User: The target is Secreted Protein, with this sequence: MAVTPLSGARVLGLDTLVRLQRELRGPGADGPRRLPVPDGMTAPLGCDAVAVPARFGPLVMPRLPRVGCVYADQAHWWWIVPSDSDYALDWPAPAHYAAGAVVPEAPRLPGLIHRPDGTVPYTPPIPLYLALCRLTGTTPAWSRPVSA

The starting minibinder is: SLANVPLDEVADLILAANEAQRAVILKEVNPKYTDGQSRQAARIFTQHIKDGGSRDDLEFMVEAVKQQ

Predicted starting complex, target first:
Amino acid sequence: MAVTPLSGARVLGLDTLVRLQRELRGPGADGPRRLPVPDGMTAPLGCDAVAVPARFGPLVMPRLPRVGCVYADQAHWWWIVPSDSDYALDWPAPAHYAAGAVVPEAPRLPGLIHRPDGTVPYTPPIPLYLALCRLTGTTPAWSRPVSA
Amino acid sequence: SLANVPLDEVADLILAANEAQRAVILKEVNPKYTDGQSRQAARIFTQHIKDGGSRDDLEFMVEAVKQQ
Repeated sequence: MAVTPLSGARVLGLDTLVRLQRELRGPGADGPRRLPVPDGMTAPLGCDAVAVPARFGPLVMPRLPRVGCVYADQAHWWWIVPSDSDYALDWPAPAHYAAGAVVPEAPRLPGLIHRPDGTVPYTPPIPLYLALCRLTGTTPAWSRPVSA
Repeated sequence: SLANVPLDEVADLILAANEAQRAVILKEVNPKYTDGQSRQAARIFTQHIKDGGSRDDLEFMVEAVKQQ
């Protein structure tokens, strides 16, 4: 029998609350809207996304060696990546990383514009990052500044 | 010091190395890296290689290390 503290460590950090929310929430539950996994696919590594303004989308695509699921609306293109693919990468503006593949409030979800042949939806995140660096003239960086 | 070694030769060393060795190589490419920065860069290089990433992108990554 596991022993749990009576108060359950009642000083919960934001990270703990987010983790608990993720564990309790199922697909399509009450909560922020997420990009869906298409029928016939599984996401064994979870789903995050990288977004760019839509005008960049066609410029990114030819630079990628492999492309997973890509979603688009009039404002943005989104590539699905494994969860926690942002750990060390400084995504260059105007790209941004969307944890949980959460999308902005809008009347409609972005539509699927590219589907890979396989059963998983992933674009490799490092080639995607490097393509964005080349397009924006940004030197790649993968170390967060550390306090001394 | 590997700071003045051509990008393609550094890439060859990295491809032949394991992750721990890559941290050492990258510290020699940019001695300003802390040990933590070197290990983090080595993880990224290792993931790129595991994913079948291109040689051109690997050299781009080496160049980025030199410039940081």

All structures and binding outcomes here are computed predictions, not measurements.

I'm deciding whether to order the F60M variant. Binder F60, in helix 4, rests against target L130, C133, R134 and P140. Does the swap bind better or worse?

Reply: Far worse; predicted binding drops sharply. The variant has no reliable pose, which suggests that flexible methionine cannot stand in for the broad, rigid ring. The starting design remains the incumbent.

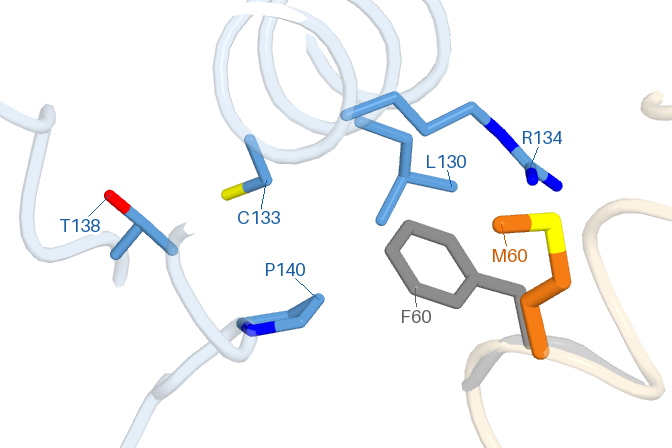
F60M overlaid on the earlier pose, with the old side chain gray, the new one orange, and target L130, C133, R134 and P140 blue. Here and below, any dashes link polar atoms that lie close in one sampled model; the discussion ignores those that don't recur across predictions.

User: Binder A64, also in helix 4, sits against target P140 and W142. Would A64Y help or hurt?

Reply: It is predicted to hurt badly. No dependable binding arrangement emerges, probably because the helix lies too close to the target here to fit tyrosine.

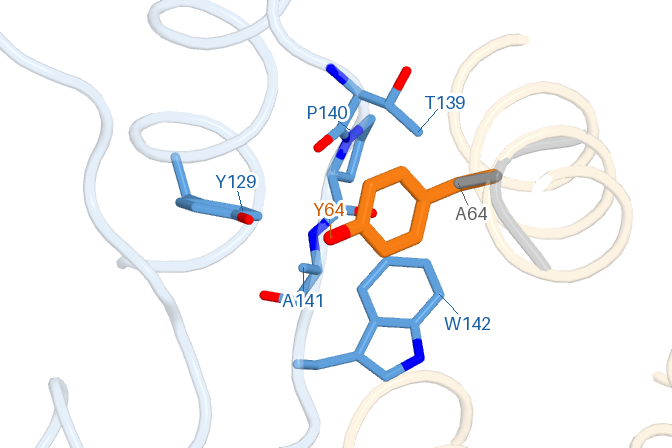
A64Y overlaid on the earlier pose, near target P140 and W142.

User: Binder Q37, in helix 3, only grazes target S143. What verdict would you give Q37N?

Reply: Neutral; predicted binding is flat. The shorter amide makes no lasting target contact, so the original touch probably matters little. The incumbent stays.

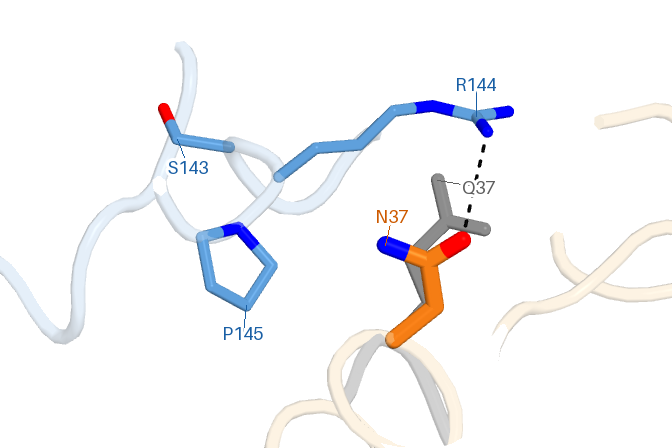
Q37N beside target S143, R144 and P145.

User: Binder D57, in helix 4, lies against target L130 and forms a salt bridge with R134. Tag D57Y as better, worse or tie.

Reply: Worse, by a wide predicted margin, and its placement is uncertain. Tyrosine removes the negative charge and adds bulk, and either could be responsible.

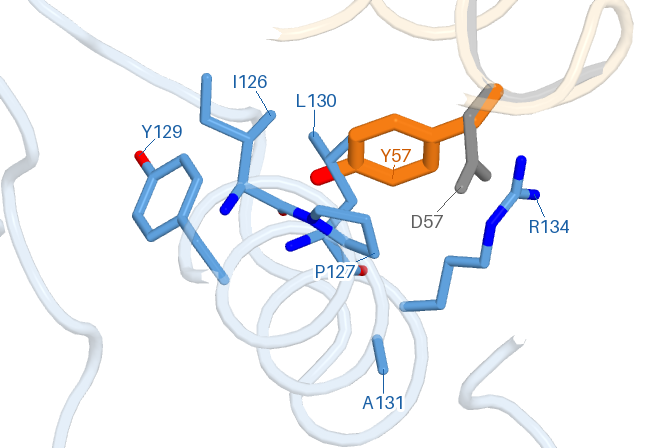
D57Y overlaid on the earlier pose, near target L130 and R134.

User: F60W enlarges the binder ring that meets target L130, C133, R134 and P140. Is it better or worse than the incumbent?

Reply: Worse; predicted binding drops, though less than with methionine. Tryptophan reaches the same residues, so an aromatic face seems to preserve the arrangement, while the larger ring may fit less comfortably.

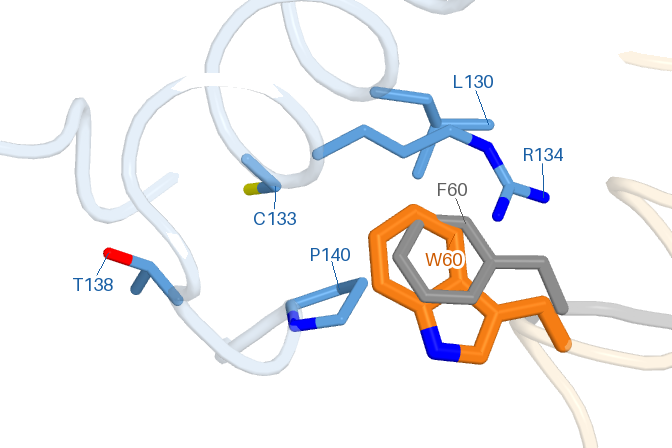
F60W among target L130, C133, R134 and P140.

User: Binder H48, in helix 3, contacts target I126. Would H48F help or hurt the interaction?

Reply: Help, according to the prediction. F48 keeps target I126 and also reaches P127 and L130. These nonpolar side chains probably suit a phenyl ring better than the more polar histidine. The H48F variant becomes the incumbent.

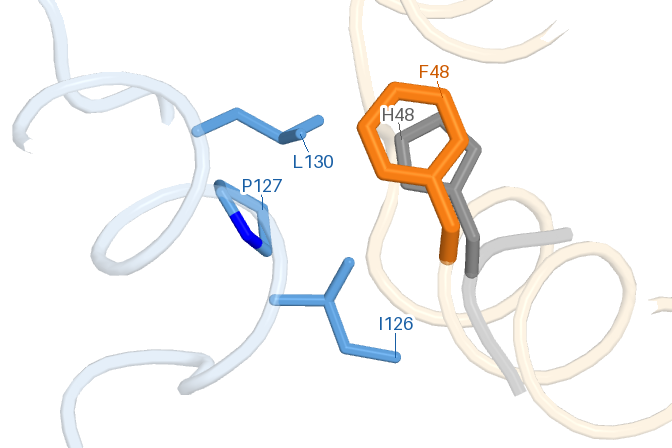
H48F beside target I126, P127 and L130.

User: Binder I44, in helix 3, nestles against target A88, I126 and W142. What is your verdict on I44W?

Reply: Strongly unfavourable; predicted binding falls steeply. Yet W44 keeps those neighbours and adds target Y87 and L89. Binder Q37 also settles against target S143, and binder D51 gains a salt bridge to target R66. The contacts don't explain the loss, though the bulky ring may strain the fit.

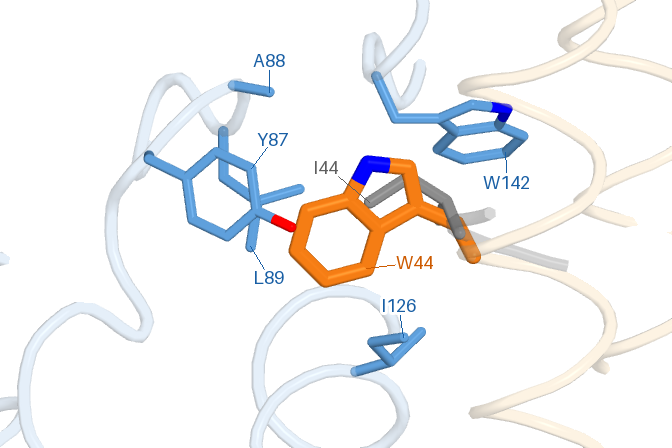
I44W among target Y87, A88, L89, I126 and W142.

User: I44L puts leucine at that same spot by target A88, I126 and W142. Better, worse or tie?

Reply: A predicted tie. L44 holds target I126 and W142 and trades A88 for Y87, while binder M61 picks up target I126. A hydrophobic side chain of the same size appears acceptable. The incumbent keeps I44.

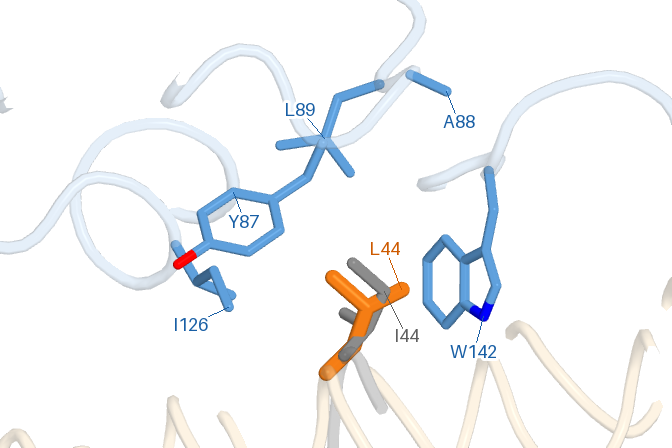
I44L among target Y87, A88, I126 and W142.

User: Binder Q68, in the terminal loop, hydrogen bonds to the backbone of target P140. If I order Q68W, should I expect better or worse binding?

Reply: Neither; it is predicted to be about the same. Tryptophan finds no stable contact, so the hydrogen bond seems dispensable in this design. Q68 stays.

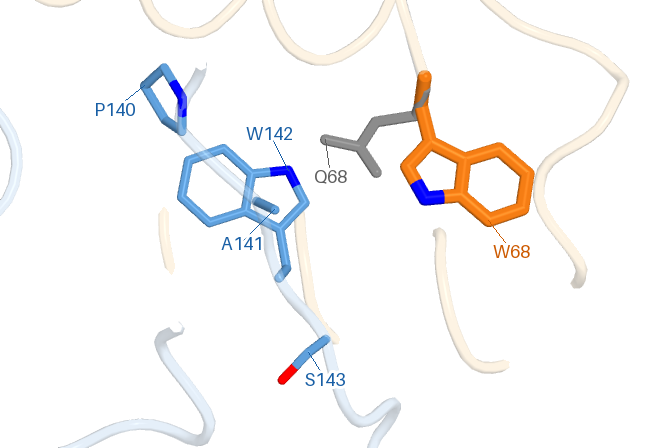
Q68W near target P140, A141 and W142.

User: Would F60I help or hurt, replacing the binder's ring against target L130, C133, R134 and P140?

Reply: Hurt, and severely in the prediction, with no trustworthy pose. Isoleucine is hydrophobic but short and branched, so it probably cannot span the surface that phenylalanine covers.

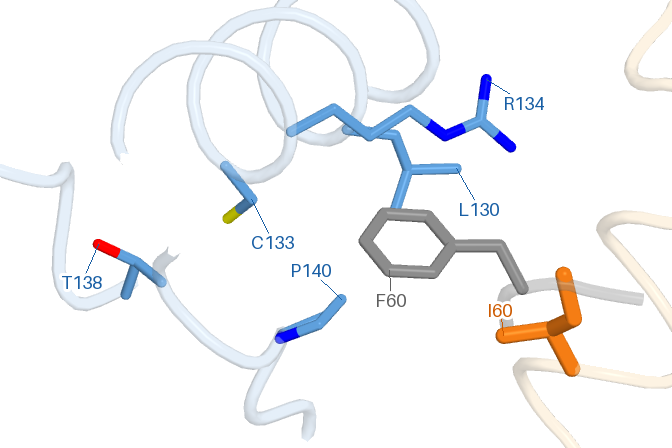
F60I with target L130, C133, R134 and P140.

User: Binder F45, in helix 3, leans on target W142. How would you judge F45Y?

Reply: Very unfavourable; computed binding goes far down. Y45 still meets target W142, so the contacts leave this unexplained. One possibility is that the added hydroxyl is buried without a hydrogen bond partner.

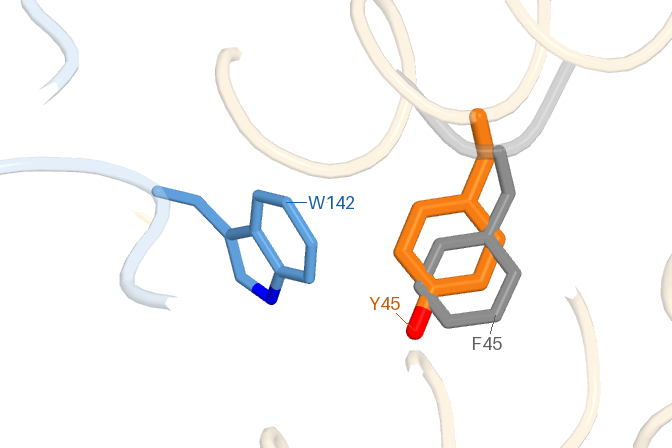
F45Y beside target W142.

User: F60L offers leucine to target L130, C133, R134 and P140, where the binder's phenylalanine sits. Which tag fits: better, worse or tie?

Reply: Worse, with a large predicted loss and no settled pose. Leucine fares like isoleucine and methionine, strengthening the inference that this patch needs a flat ring as well as hydrophobicity.

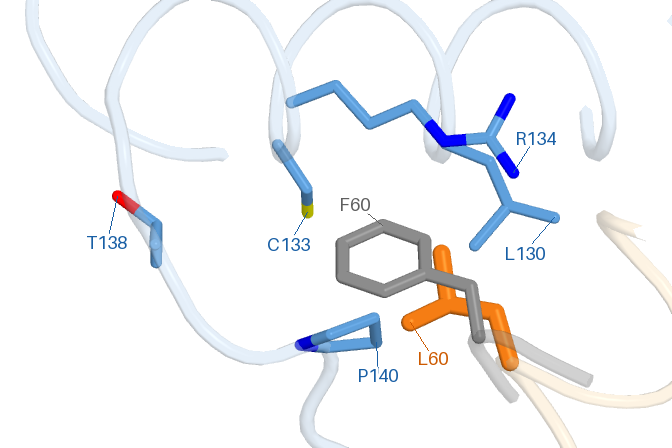
F60L with target L130, C133, R134 and P140.

User: I'm considering F60Q, which replaces that same binder ring with an amide. Does it bind better or worse than the incumbent?

Reply: Much worse, as modelled, and the binder cannot be placed with confidence. Glutamine loses the ring and brings polar atoms to a largely nonpolar patch, likely a poor exchange.

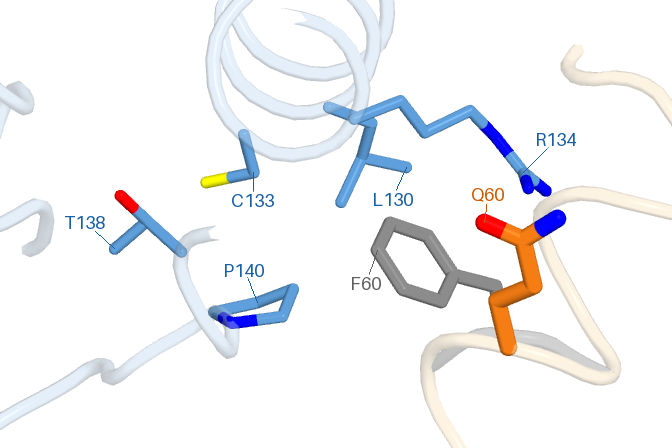
F60Q overlaid on the earlier pose, near target L130, C133, R134 and P140.

User: D57N neutralises the binder aspartate that touches target L130 and pairs with R134. Does that help or hurt?

Reply: It hurts predicted binding, though less than tyrosine does. N57 still touches target L130, but a hydrogen bond to R134 replaces the salt bridge. Elsewhere, binder I44 gains target Y87, and binder Q67 hydrogen bonds to target T139. With the side chain's shape nearly unchanged, the lost charge is the likely cause.

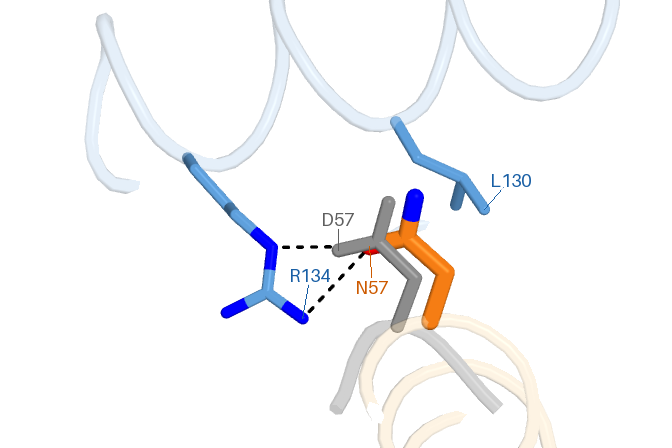
D57N beside target L130 and R134.

User: In the incumbent, binder Q40 in helix 3 only brushes target A88 and W142. What verdict does Q40F get?

Reply: Favourable; predicted binding goes up. F40 lies against target Y87, A88 and W142. Its ring probably turns a marginal polar contact into useful packing with aromatic neighbours. Q40F joins H48F in the incumbent.

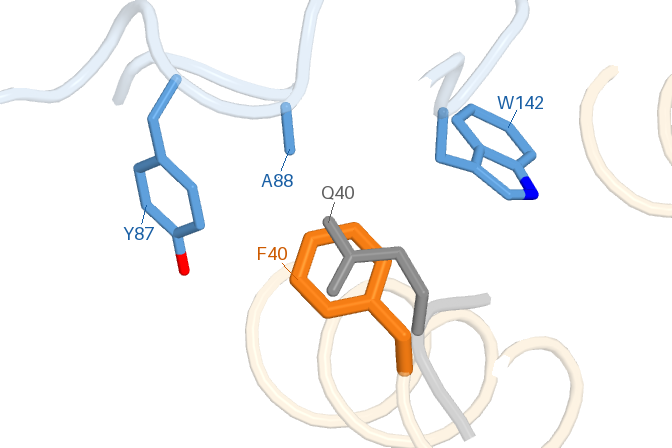
Q40F among target Y87, A88 and W142.

User: Binder D51, in helix 3, touches target P124 and makes both a backbone hydrogen bond and a salt bridge with target R66. Is D51W better, worse or a tie?

Reply: Far worse in the prediction, with no convincing pose. Tryptophan cannot supply the charge that pairs with the arginine, and its size may also crowd the site.

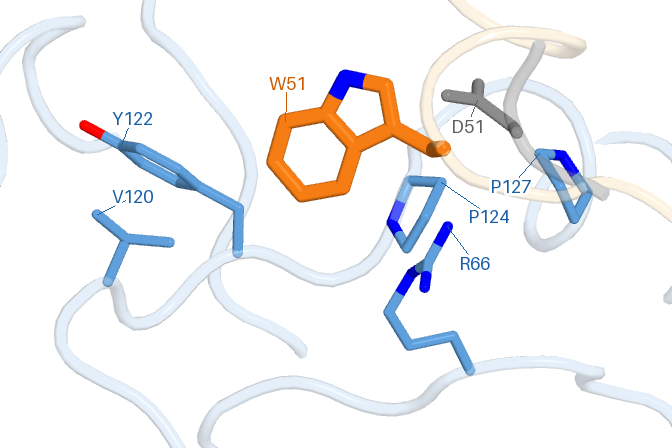
D51W near target R66, Y122 and P124.

User: Binder Q68 now just skims target P140, A141 and W142. Would a Q68A variant bind better or worse?

Reply: Worse; expected binding drops. A68 has no persistent target contact, but neither does tryptophan, which ties in the design without Q40F. The contacts don't account for the difference.

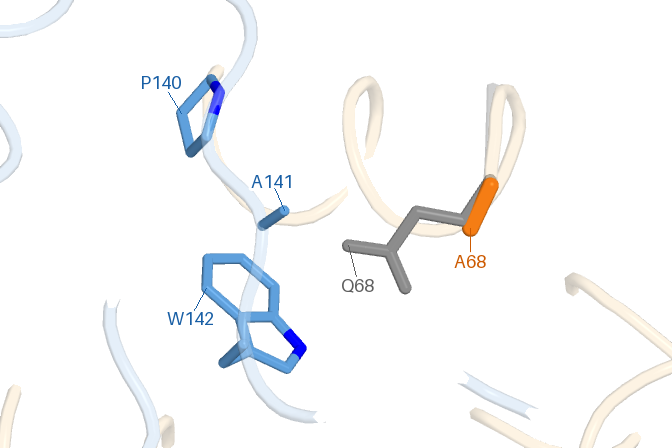
Q68A near target P140, A141 and W142.

User: D57R reverses the charge of the binder residue touching target L130 and bridging to R134. Help or hurt?

Reply: Hurt; the predicted loss is large and the pose is unresolved. Arginine would probably repel target R134, besides needing more room. Together with asparagine and tyrosine, this points to a preference for a small acidic residue.

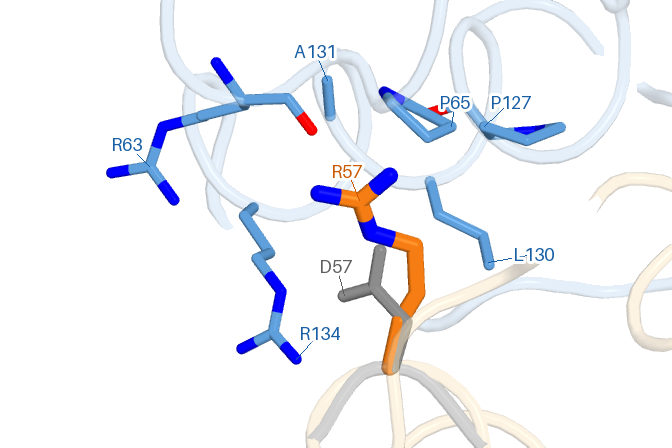
D57R overlaid on the earlier pose, near target L130 and R134.

User: What is the verdict on F60R, which puts arginine where the binder's ring meets target L130, C133, R134 and P140?

Reply: Highly unfavourable; modelled binding plunges, and no reliable arrangement appears. Beyond the loss of the ring, a positive charge likely sits poorly among nonpolar residues and beside target R134.

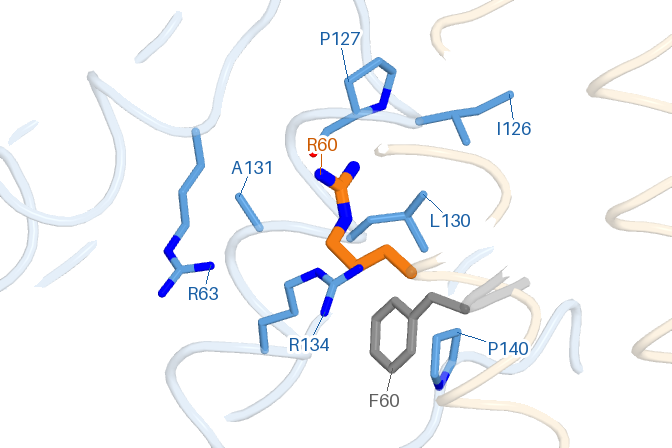
F60R overlaid on the earlier pose, near target L130, R134 and P140.

User: Which design comes out best overall, and what does this target want from a binder?

Reply: The best carries Q40F and H48F. It is predicted to bind far better than the start, with a confidently modelled interface.

Its sequence is: SLANVPLDEVADLILAANEAQRAVILKEVNPKYTDGQSRFAARIFTQFIKDGGSRDDLEFMVEAVKQQ

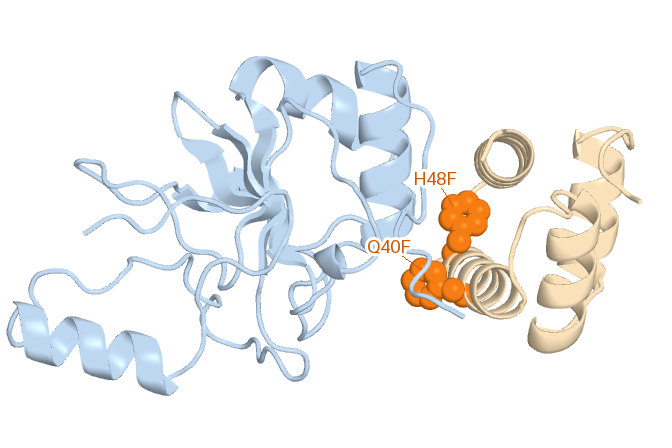
The whole final complex, with the target pale blue, the binder pale orange, and binder F40 and F48 as orange spheres.

The predictions favour a hydrophobic face on binder helices 3 and 4, supported by acidic residues. Phenylalanine suits position 40, against target Y87, A88 and W142, and position 48, against target I126, P127 and L130. At binder position 60 it beats every replacement tried: tryptophan costs predicted binding, and the nonaromatic choices cost much more.

Around target W142, the predictions favour keeping the binder's close fit, with isoleucine or leucine at 44, phenylalanine at 45 and small alanine at 64. Binder M61 and V65 also touch that tryptophan, though no swap tests them. Binder D51 and D57 are best left as aspartates, paired with target R66 and R134 respectively.

The changes to avoid are large rings at binder positions 44, 51, 57 and 64, a hydroxyl on the ring at 45, a neutral or positive residue at 57 and, for unclear reasons, alanine at 68. Extra contacts alone do not ensure better predicted binding; the gains here come where phenylalanine replaces a polar residue beside nonpolar target surface.